The starting design is an 83-residue helical minibinder that lays its first two helices across the strands and loops of a DUF943 family protein from Enterobacterales.

Target sequence: MKTNLKATLIVLSLFFLTSASYVSWLDSTPVKIIAVHQEENFSEVLVRYFPITDTGKIKWWAKNKELLKNKYTIPSPGSNGNFYINFWDFGEGYKEQGKYDRRCFADMMPLKNCIDKNAVFSVENGRDGSILFTVYDGTYHMESGGEVKKLKTNQINLF

Starting binder: DELEIIYAAIKRKLMQENSKEALKIMRILSKFFHESEPTKDSVEKLIELVDEAINSATSPDDEEKKEKFQQIKEELEKMKEEL

Co-folded model of the target and the binder:
Amino acid sequence: MKTNLKATLIVLSLFFLTSASYVSWLDSTPVKIIAVHQEENFSEVLVRYFPITDTGKIKWWAKNKELLKNKYTIPSPGSNGNFYINFWDFGEGYKEQGKYDRRCFADMMPLKNCIDKNAVFSVENGRDGSILFTVYDGTYHMESGGEVKKLKTNQINLF
Amino acid sequence: DELEIIYAAIKRKLMQENSKEALKIMRILSKFFHESEPTKDSVEKLIELVDEAINSATSPDDEEKKEKFQQIKEELEKMKEEL
Repeated sequence: MKTNLKATLIVLSLFFLTSASYVSWLDSTPVKIIAVHQEENFSEVLVRYFPITDTGKIKWWAKNKELLKNKYTIPSPGSNGNFYINFWDFGEGYKEQGKYDRRCFADMMPLKNCIDKNAVFSVENGRDGSILFTVYDGTYHMESGGEVKKLKTNQINLF
Repeated sequence: DELEIIYAAIKRKLMQENSKEALKIMRILSKFFHESEPTKDSVEKLIELVDEAINSATSPDDEEKKEKFQQIKEELEKMKEEL
């Protein structure tokens, strides 16, 4: 019994350590920006290898916001400074709309101008100079000084 | 800020749905929230648009879409109560 318990605890510990290392590795994979589809002050950014953790997503934004501005003209603020940036996992790439409720881009030639709806991240201005980050199961609020807090939510849903 | 929390919940659901109707509603909601705060009348108009989306979802393939819009409607009712 003692030996089996020790072996069990060692195996569980190695499993957790290995899993944590794998998640950290995935989050450090360089993000690839495939395309940007711009409509007024809404930017739709298609990506591969986007970070899987909330922290990884927000850190990526902070590190890369100047690149997005300089290379892709993102954000593209409207007349009052408002902007909306949505990040989509590119997945299997461009497809036809077909029967499915897909995200299609009017700036492309039909019929293969759509993607499967896998939204992974969103950035928009909040009120009072803040930034709102939207992730799968929550929203984060970044103050103008850079402090980030998760907004309280009454539900935890898998969507 | 309870209004911001409700806005964020609605936006998450609209972003996941991302249909033609959801995009229309998201743009209107975002405009009211950021450019002029929502009023009860503004939220009622959004609820009407959601009801139109629900009523036009008649296909068996639209069942998940209909459920999502019903959840969005519930959140819009919460927003109206906060105003």

On the binder's first helix, Tyr7 and Lys11 meet the target's Glu124, while Ala8 rests on Thr139. The second helix reaches the target's Phe42, Tyr84 and Arg127. Every structure and binding effect here is computed rather than measured.

Is F33Y predicted to be beneficial, detrimental or neutral? Beneficial, and it becomes the running best. Either ring, on the binder's second helix, packs against the target's Arg127, a natural partner for an aromatic face. The hydroxyl finds no clear partner, though a hydrogen bond appears between binder His34 and target Glu124.

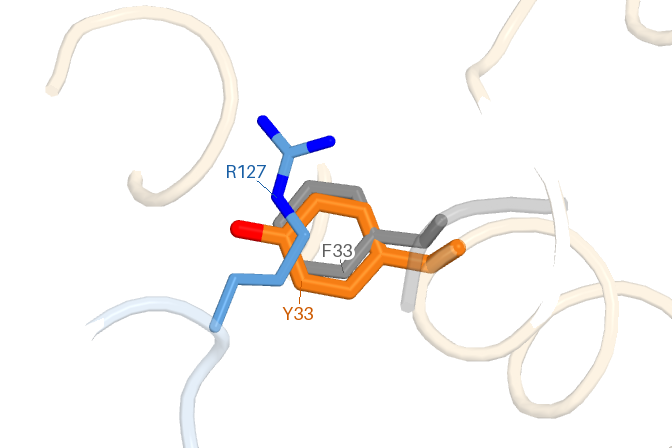
F33Y beside the target's Arg127, with the old side chain gray, the new one orange and target residues blue. The close-ups each come from a single predicted structure, whose polar contacts are dashed; the text goes by what most predictions agree on, which may be fewer bonds.

Is N18G/H34K worth synthesizing for tighter binding? Likely yes: predicted binding improves, and both replacements are kept. In the binder's loop, Gly18 gives up asparagine's hydrogen bond to the backbone of target Lys117. Lys34 trades histidine's hydrogen bond to target Glu124 for a salt bridge and adds a hydrogen bond to Asn125. Charge pairing is a plausible cause, but neither replacement is tested alone.

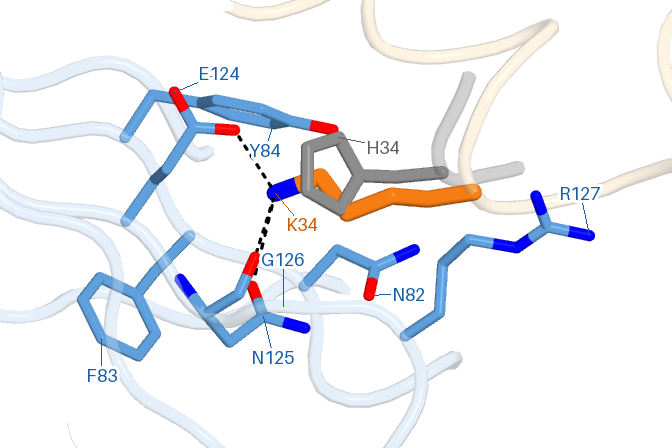
H34K among the target's Asn82, Tyr84, Glu124 and Asn125.

Should E35Q improve, impair or maintain predicted binding? It likely maintains it, so the running best stands. Glu35, late in the binder's second helix, hydrogen-bonds to the target's Asn80. Glutamine makes no lasting contact, which suggests that bond is worth little.

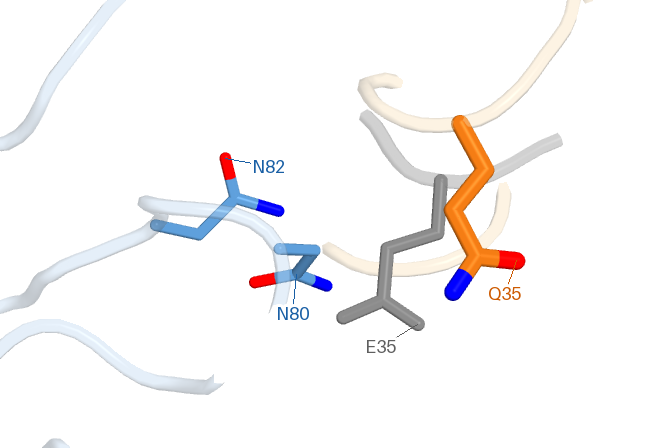
E35Q near the target's Asn80 and Asn82.

Which label fits E35D/S36G? Neutral in the prediction, and it is not kept. The shorter Asp35 hydrogen-bonds to the target's Asn82 instead of Asn80, while binder loop position 36 stays clear of the target as either serine or glycine.

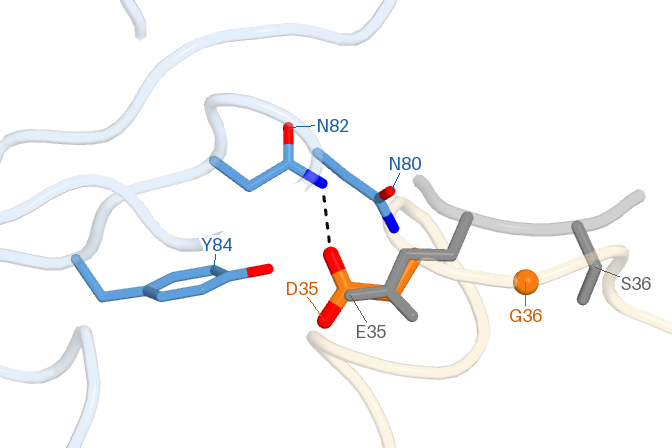
E35D/S36G with the target's Asn80, Asn82 and Tyr84.

Would A8I be worth making? No, it is predicted to bind far worse. Isoleucine still packs on the target's Thr139, but binder Glu4 loses target His141 and Leu151, and binder Lys11 loses its hydrogen bond to Ser122. The branched side chain probably props the first helix away from a surface that alanine lets it approach closely.

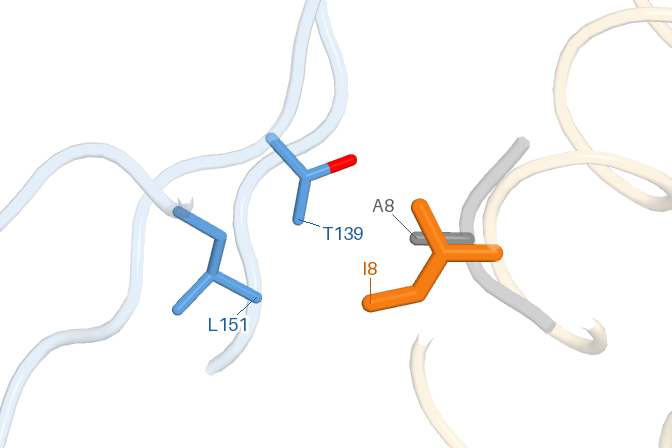
A8I beside the target's Thr139 and Leu151.

What is E4L/K31G expected to do to binding? It likely impairs it. Near the start of the first helix, Leu4 packs on the target's Leu132 and Leu151 but cannot make glutamate's hydrogen bond to His141. Gly31 drops a salt bridge to target Glu40, and binder Arg27 loses its own to Glu39. These polar losses may outweigh the added packing, though the replacements' shares cannot be separated.

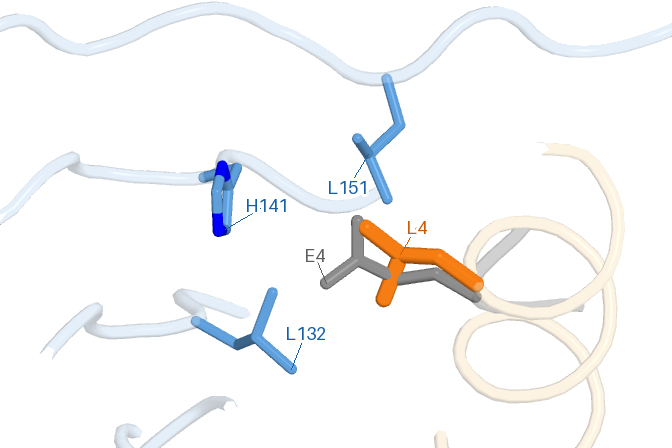
E4L with the target's Leu132, His141 and Leu151.

Does E4N come out beneficial, detrimental or neutral? The prediction is detrimental. Asparagine loses the hydrogen bond to the target's His141 and only grazes Leu151. Being polar is apparently not enough here, and glutamate's reach or charge may matter.

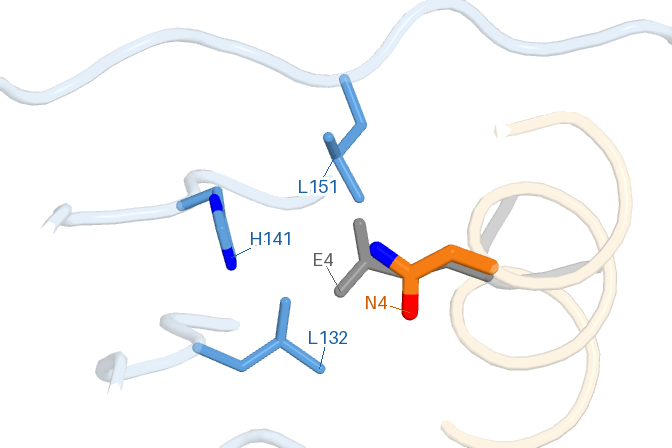
E4N near the target's Leu132, His141 and Leu151.

Is R12G a candidate for synthesis? No, its predicted binding is worse. The binder's Arg12 lies along the target's Thr134, Asp137 and Gly138, whereas glycine just brushes Thr134. The lost packing is a likely cause, and glycine may also loosen the first helix.

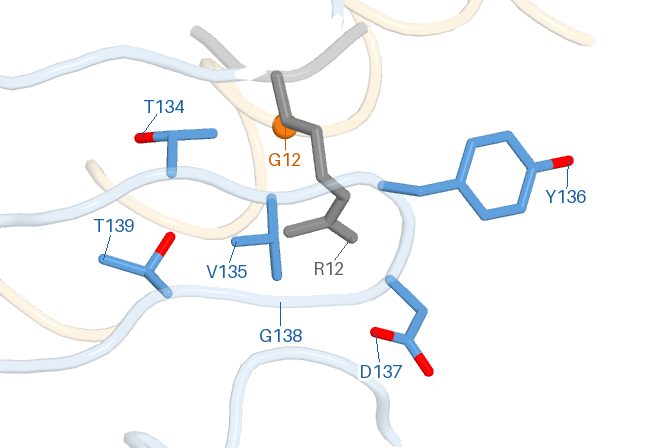
R12G facing the target's stretch from Thr134 to Thr139.

Will E35M raise, lower or preserve predicted binding? It likely preserves it, and the running best is unchanged. Methionine gives up the hydrogen bond to the target's Asn80 and finds nothing to settle against, further evidence that this binder position contributes little.

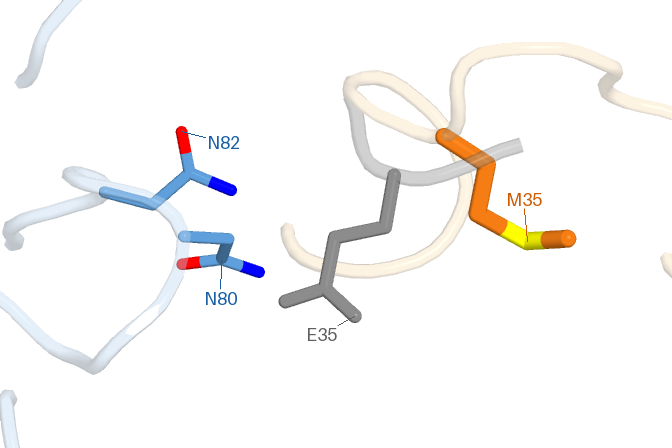
E35M near the target's Asn80 and Asn82.

How should A8Q/R12N be labelled? Strongly detrimental, by prediction. Gln8 still meets the target's Thr139, but Asn12 makes only glancing contact with Thr134 through Tyr136. Binder Glu4 again loses His141 and Leu151, and Tyr7 stops packing on Glu124. The echo of A8I suggests crowding at position 8, although shortening Arg12 may contribute too.

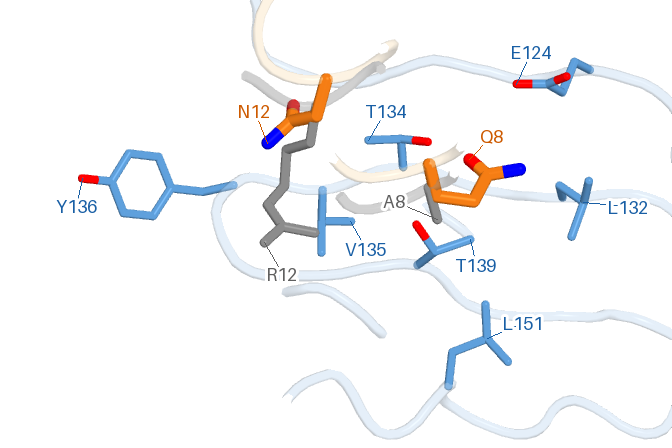
A8Q/R12N with the target's Thr134, Tyr136, Thr139 and Leu151.

Does Y7I/K11R merit making for tighter binding? No, the modelled binding is far worse, and the binder shifts on the target. Tyr7 packs on the target's Glu124 and Leu132 and hydrogen-bonds to Glu124, all of which isoleucine abandons. Arg11 keeps the salt bridge to Glu124 but loses the bond to Ser122. Removing the tyrosine may be the larger problem, but this variant does not isolate it.

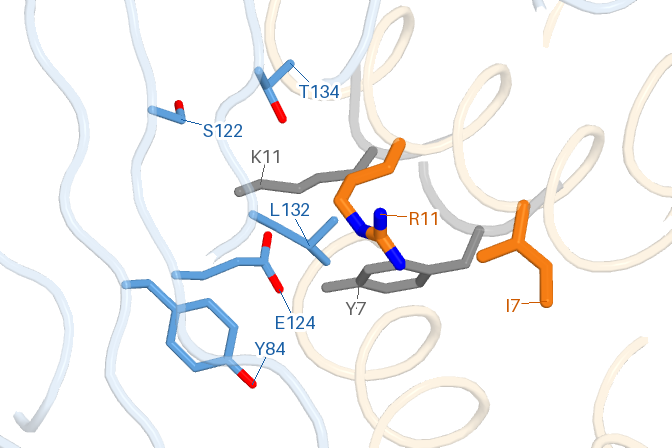
Y7I/K11R around the target's Ser122, Glu124 and Leu132.

Is Y33L estimated to help, hurt or maintain binding? It likely hurts it badly. Tyr33 packs on the target's Arg127 and hydrogen-bonds to it through the binder's backbone, while leucine hardly reaches it. A flat aromatic ring seems to suit the arginine in a way that a branched hydrocarbon does not.

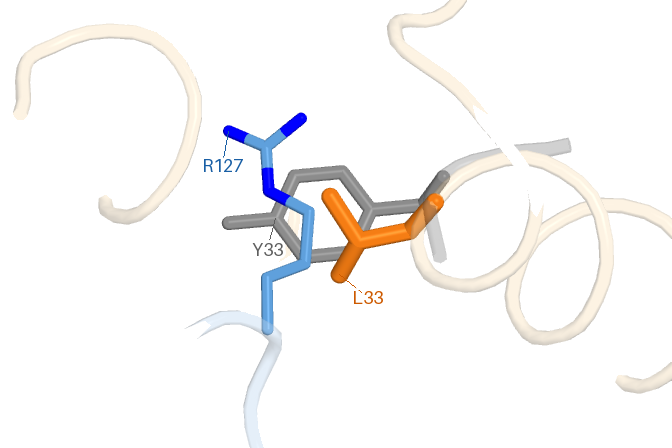
Y33L beside the target's Arg127.

Would I5E/E35N count as beneficial, detrimental or neutral? Detrimental, the prediction says. On the first helix, Glu5 packs on the target's Lys152, which isoleucine only skims, and Asn35 hydrogen-bonds to both Asn80 and Asn82. These gains do not explain the decline. The tolerance at position 35 casts suspicion on I5E, without proving it responsible.

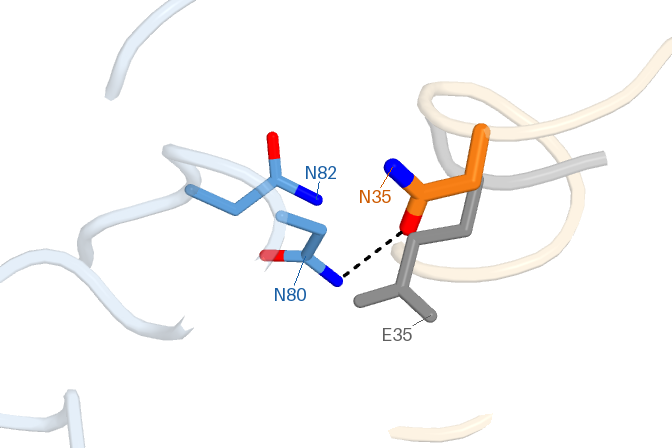
E35N with the target's Asn80 and Asn82.

Is Y33Q worth ordering? No, it is expected to bind worse. The binder adopts a different pose, with Gln33 hydrogen-bonding to the target's Thr139 instead of lying against Arg127. The ring may therefore help hold the original arrangement in place.

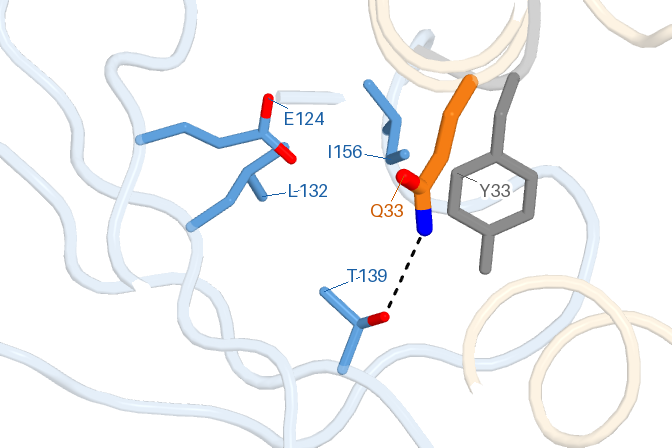
Y33Q near the target's Glu124, Leu132 and Thr139, with the old binder laid onto the new pose.

Does L3Y/K11Q improve, impair or maintain computed binding? It likely maintains it, and is not carried forward. Gln11 loses lysine's salt bridge to the target's Glu124 and its hydrogen bond to Ser122, while Tyr3 packs on Arg127, which leucine scarcely contacts. Either the gain offsets the loss, or Lys11 matters less than its contacts suggest.

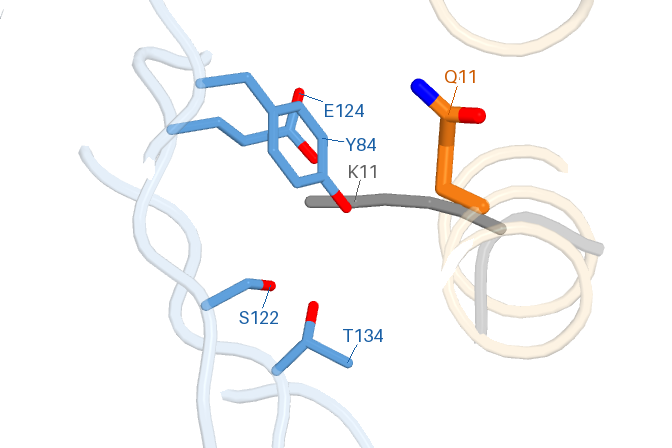
K11Q among the target's Tyr84, Ser122, Glu124 and Thr134.

What label does E4Y/K11P earn? A strongly detrimental one in the prediction. Neither new residue holds on to the target, the pose shifts, and binder Tyr7 and Ala8 lose their grip on Glu124 and Thr139. Proline lacks the backbone hydrogen that a helix needs and could distort this one, though losing Glu4 may add to the damage.

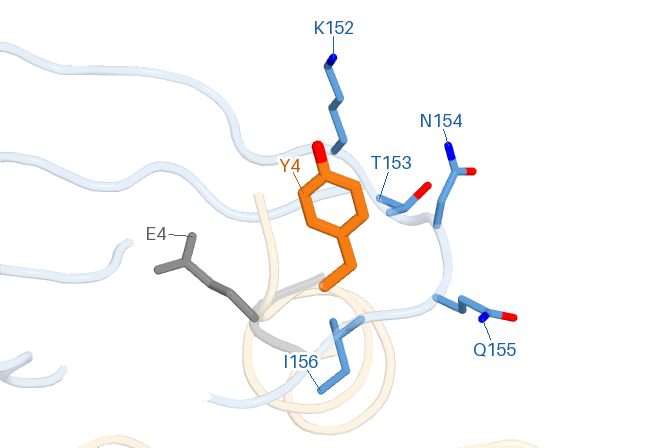
E4Y near the target's Lys152 through Ile156, with the old binder laid onto the new pose.

Should Q16W/R27K be synthesized for tighter binding? Likely yes: it is predicted to bind better and becomes the running best. Late in the first helix, Trp16 keeps glutamine's hydrogen bond to the backbone of target Tyr136 and adds packing on Ala119, Val120, Val135 and Tyr136, a hydrophobic patch well suited to a broad ring. Lys27 retains arginine's contacts with target Glu39 and Phe42 without crowding the like-charged Arg103. Binder Lys65 also gains a salt bridge to target Asp101. Either replacement could account for the improvement.

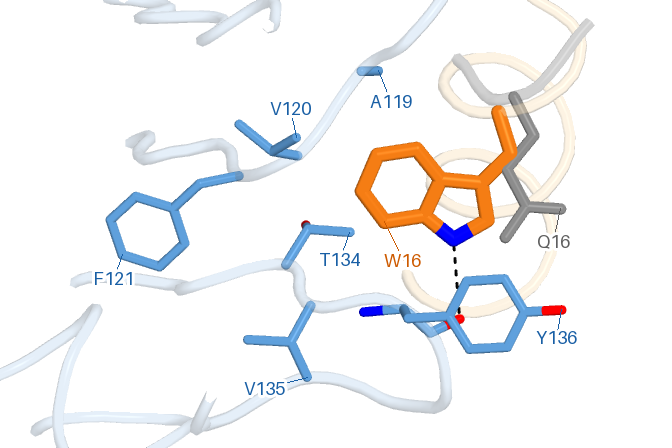
Q16W against the target's Ala119, Val120, Val135 and Tyr136.

That variant is the best overall. It carries Q16W/N18G/R27K/F33Y/H34K and is predicted to bind far better than the start, with a confidently modelled interface.

Final binder: DELEIIYAAIKRKLMWEGSKEALKIMKILSKFYKESEPTKDSVEKLIELVDEAINSATSPDDEEKKEKFQQIKEELEKMKEEL

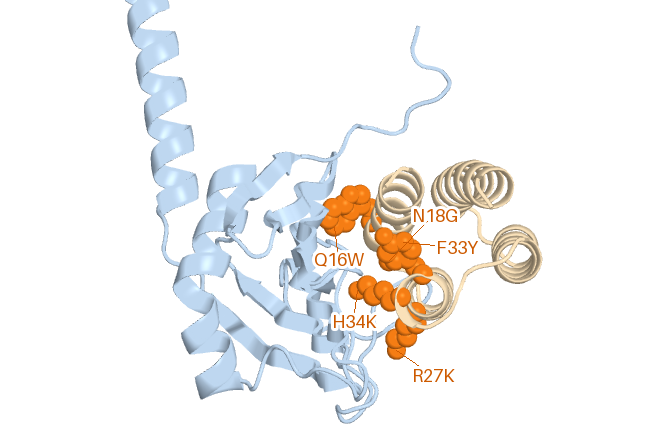
The final complex, with the target pale blue, the binder pale orange and side chains that differ from the start as orange spheres.

For this target, the predictions favor a first helix that sits close, with a small alanine at binder position 8 over the target's Thr139. Around it, they favor Glu4 near target His141 and Leu151, and the long Arg12 along Thr134 to Gly138. On the second helix, they favor an aromatic ring at position 33 against target Arg127, with tyrosine ahead of phenylalanine.

Other preferences rest on paired replacements and are less certain: binder Tyr7 and Lys34 at the target's Glu124, Trp16 on the hydrophobic patch around Val135, and Lys27 beside Glu39. Binder position 35 accepts varied side chains, and Lys11 can give way to glutamine, at least alongside Tyr3. The predictions argue against bulk at position 8, shorter side chains at 4 and 12, proline within the first helix, and losing the ring at 7 or 33.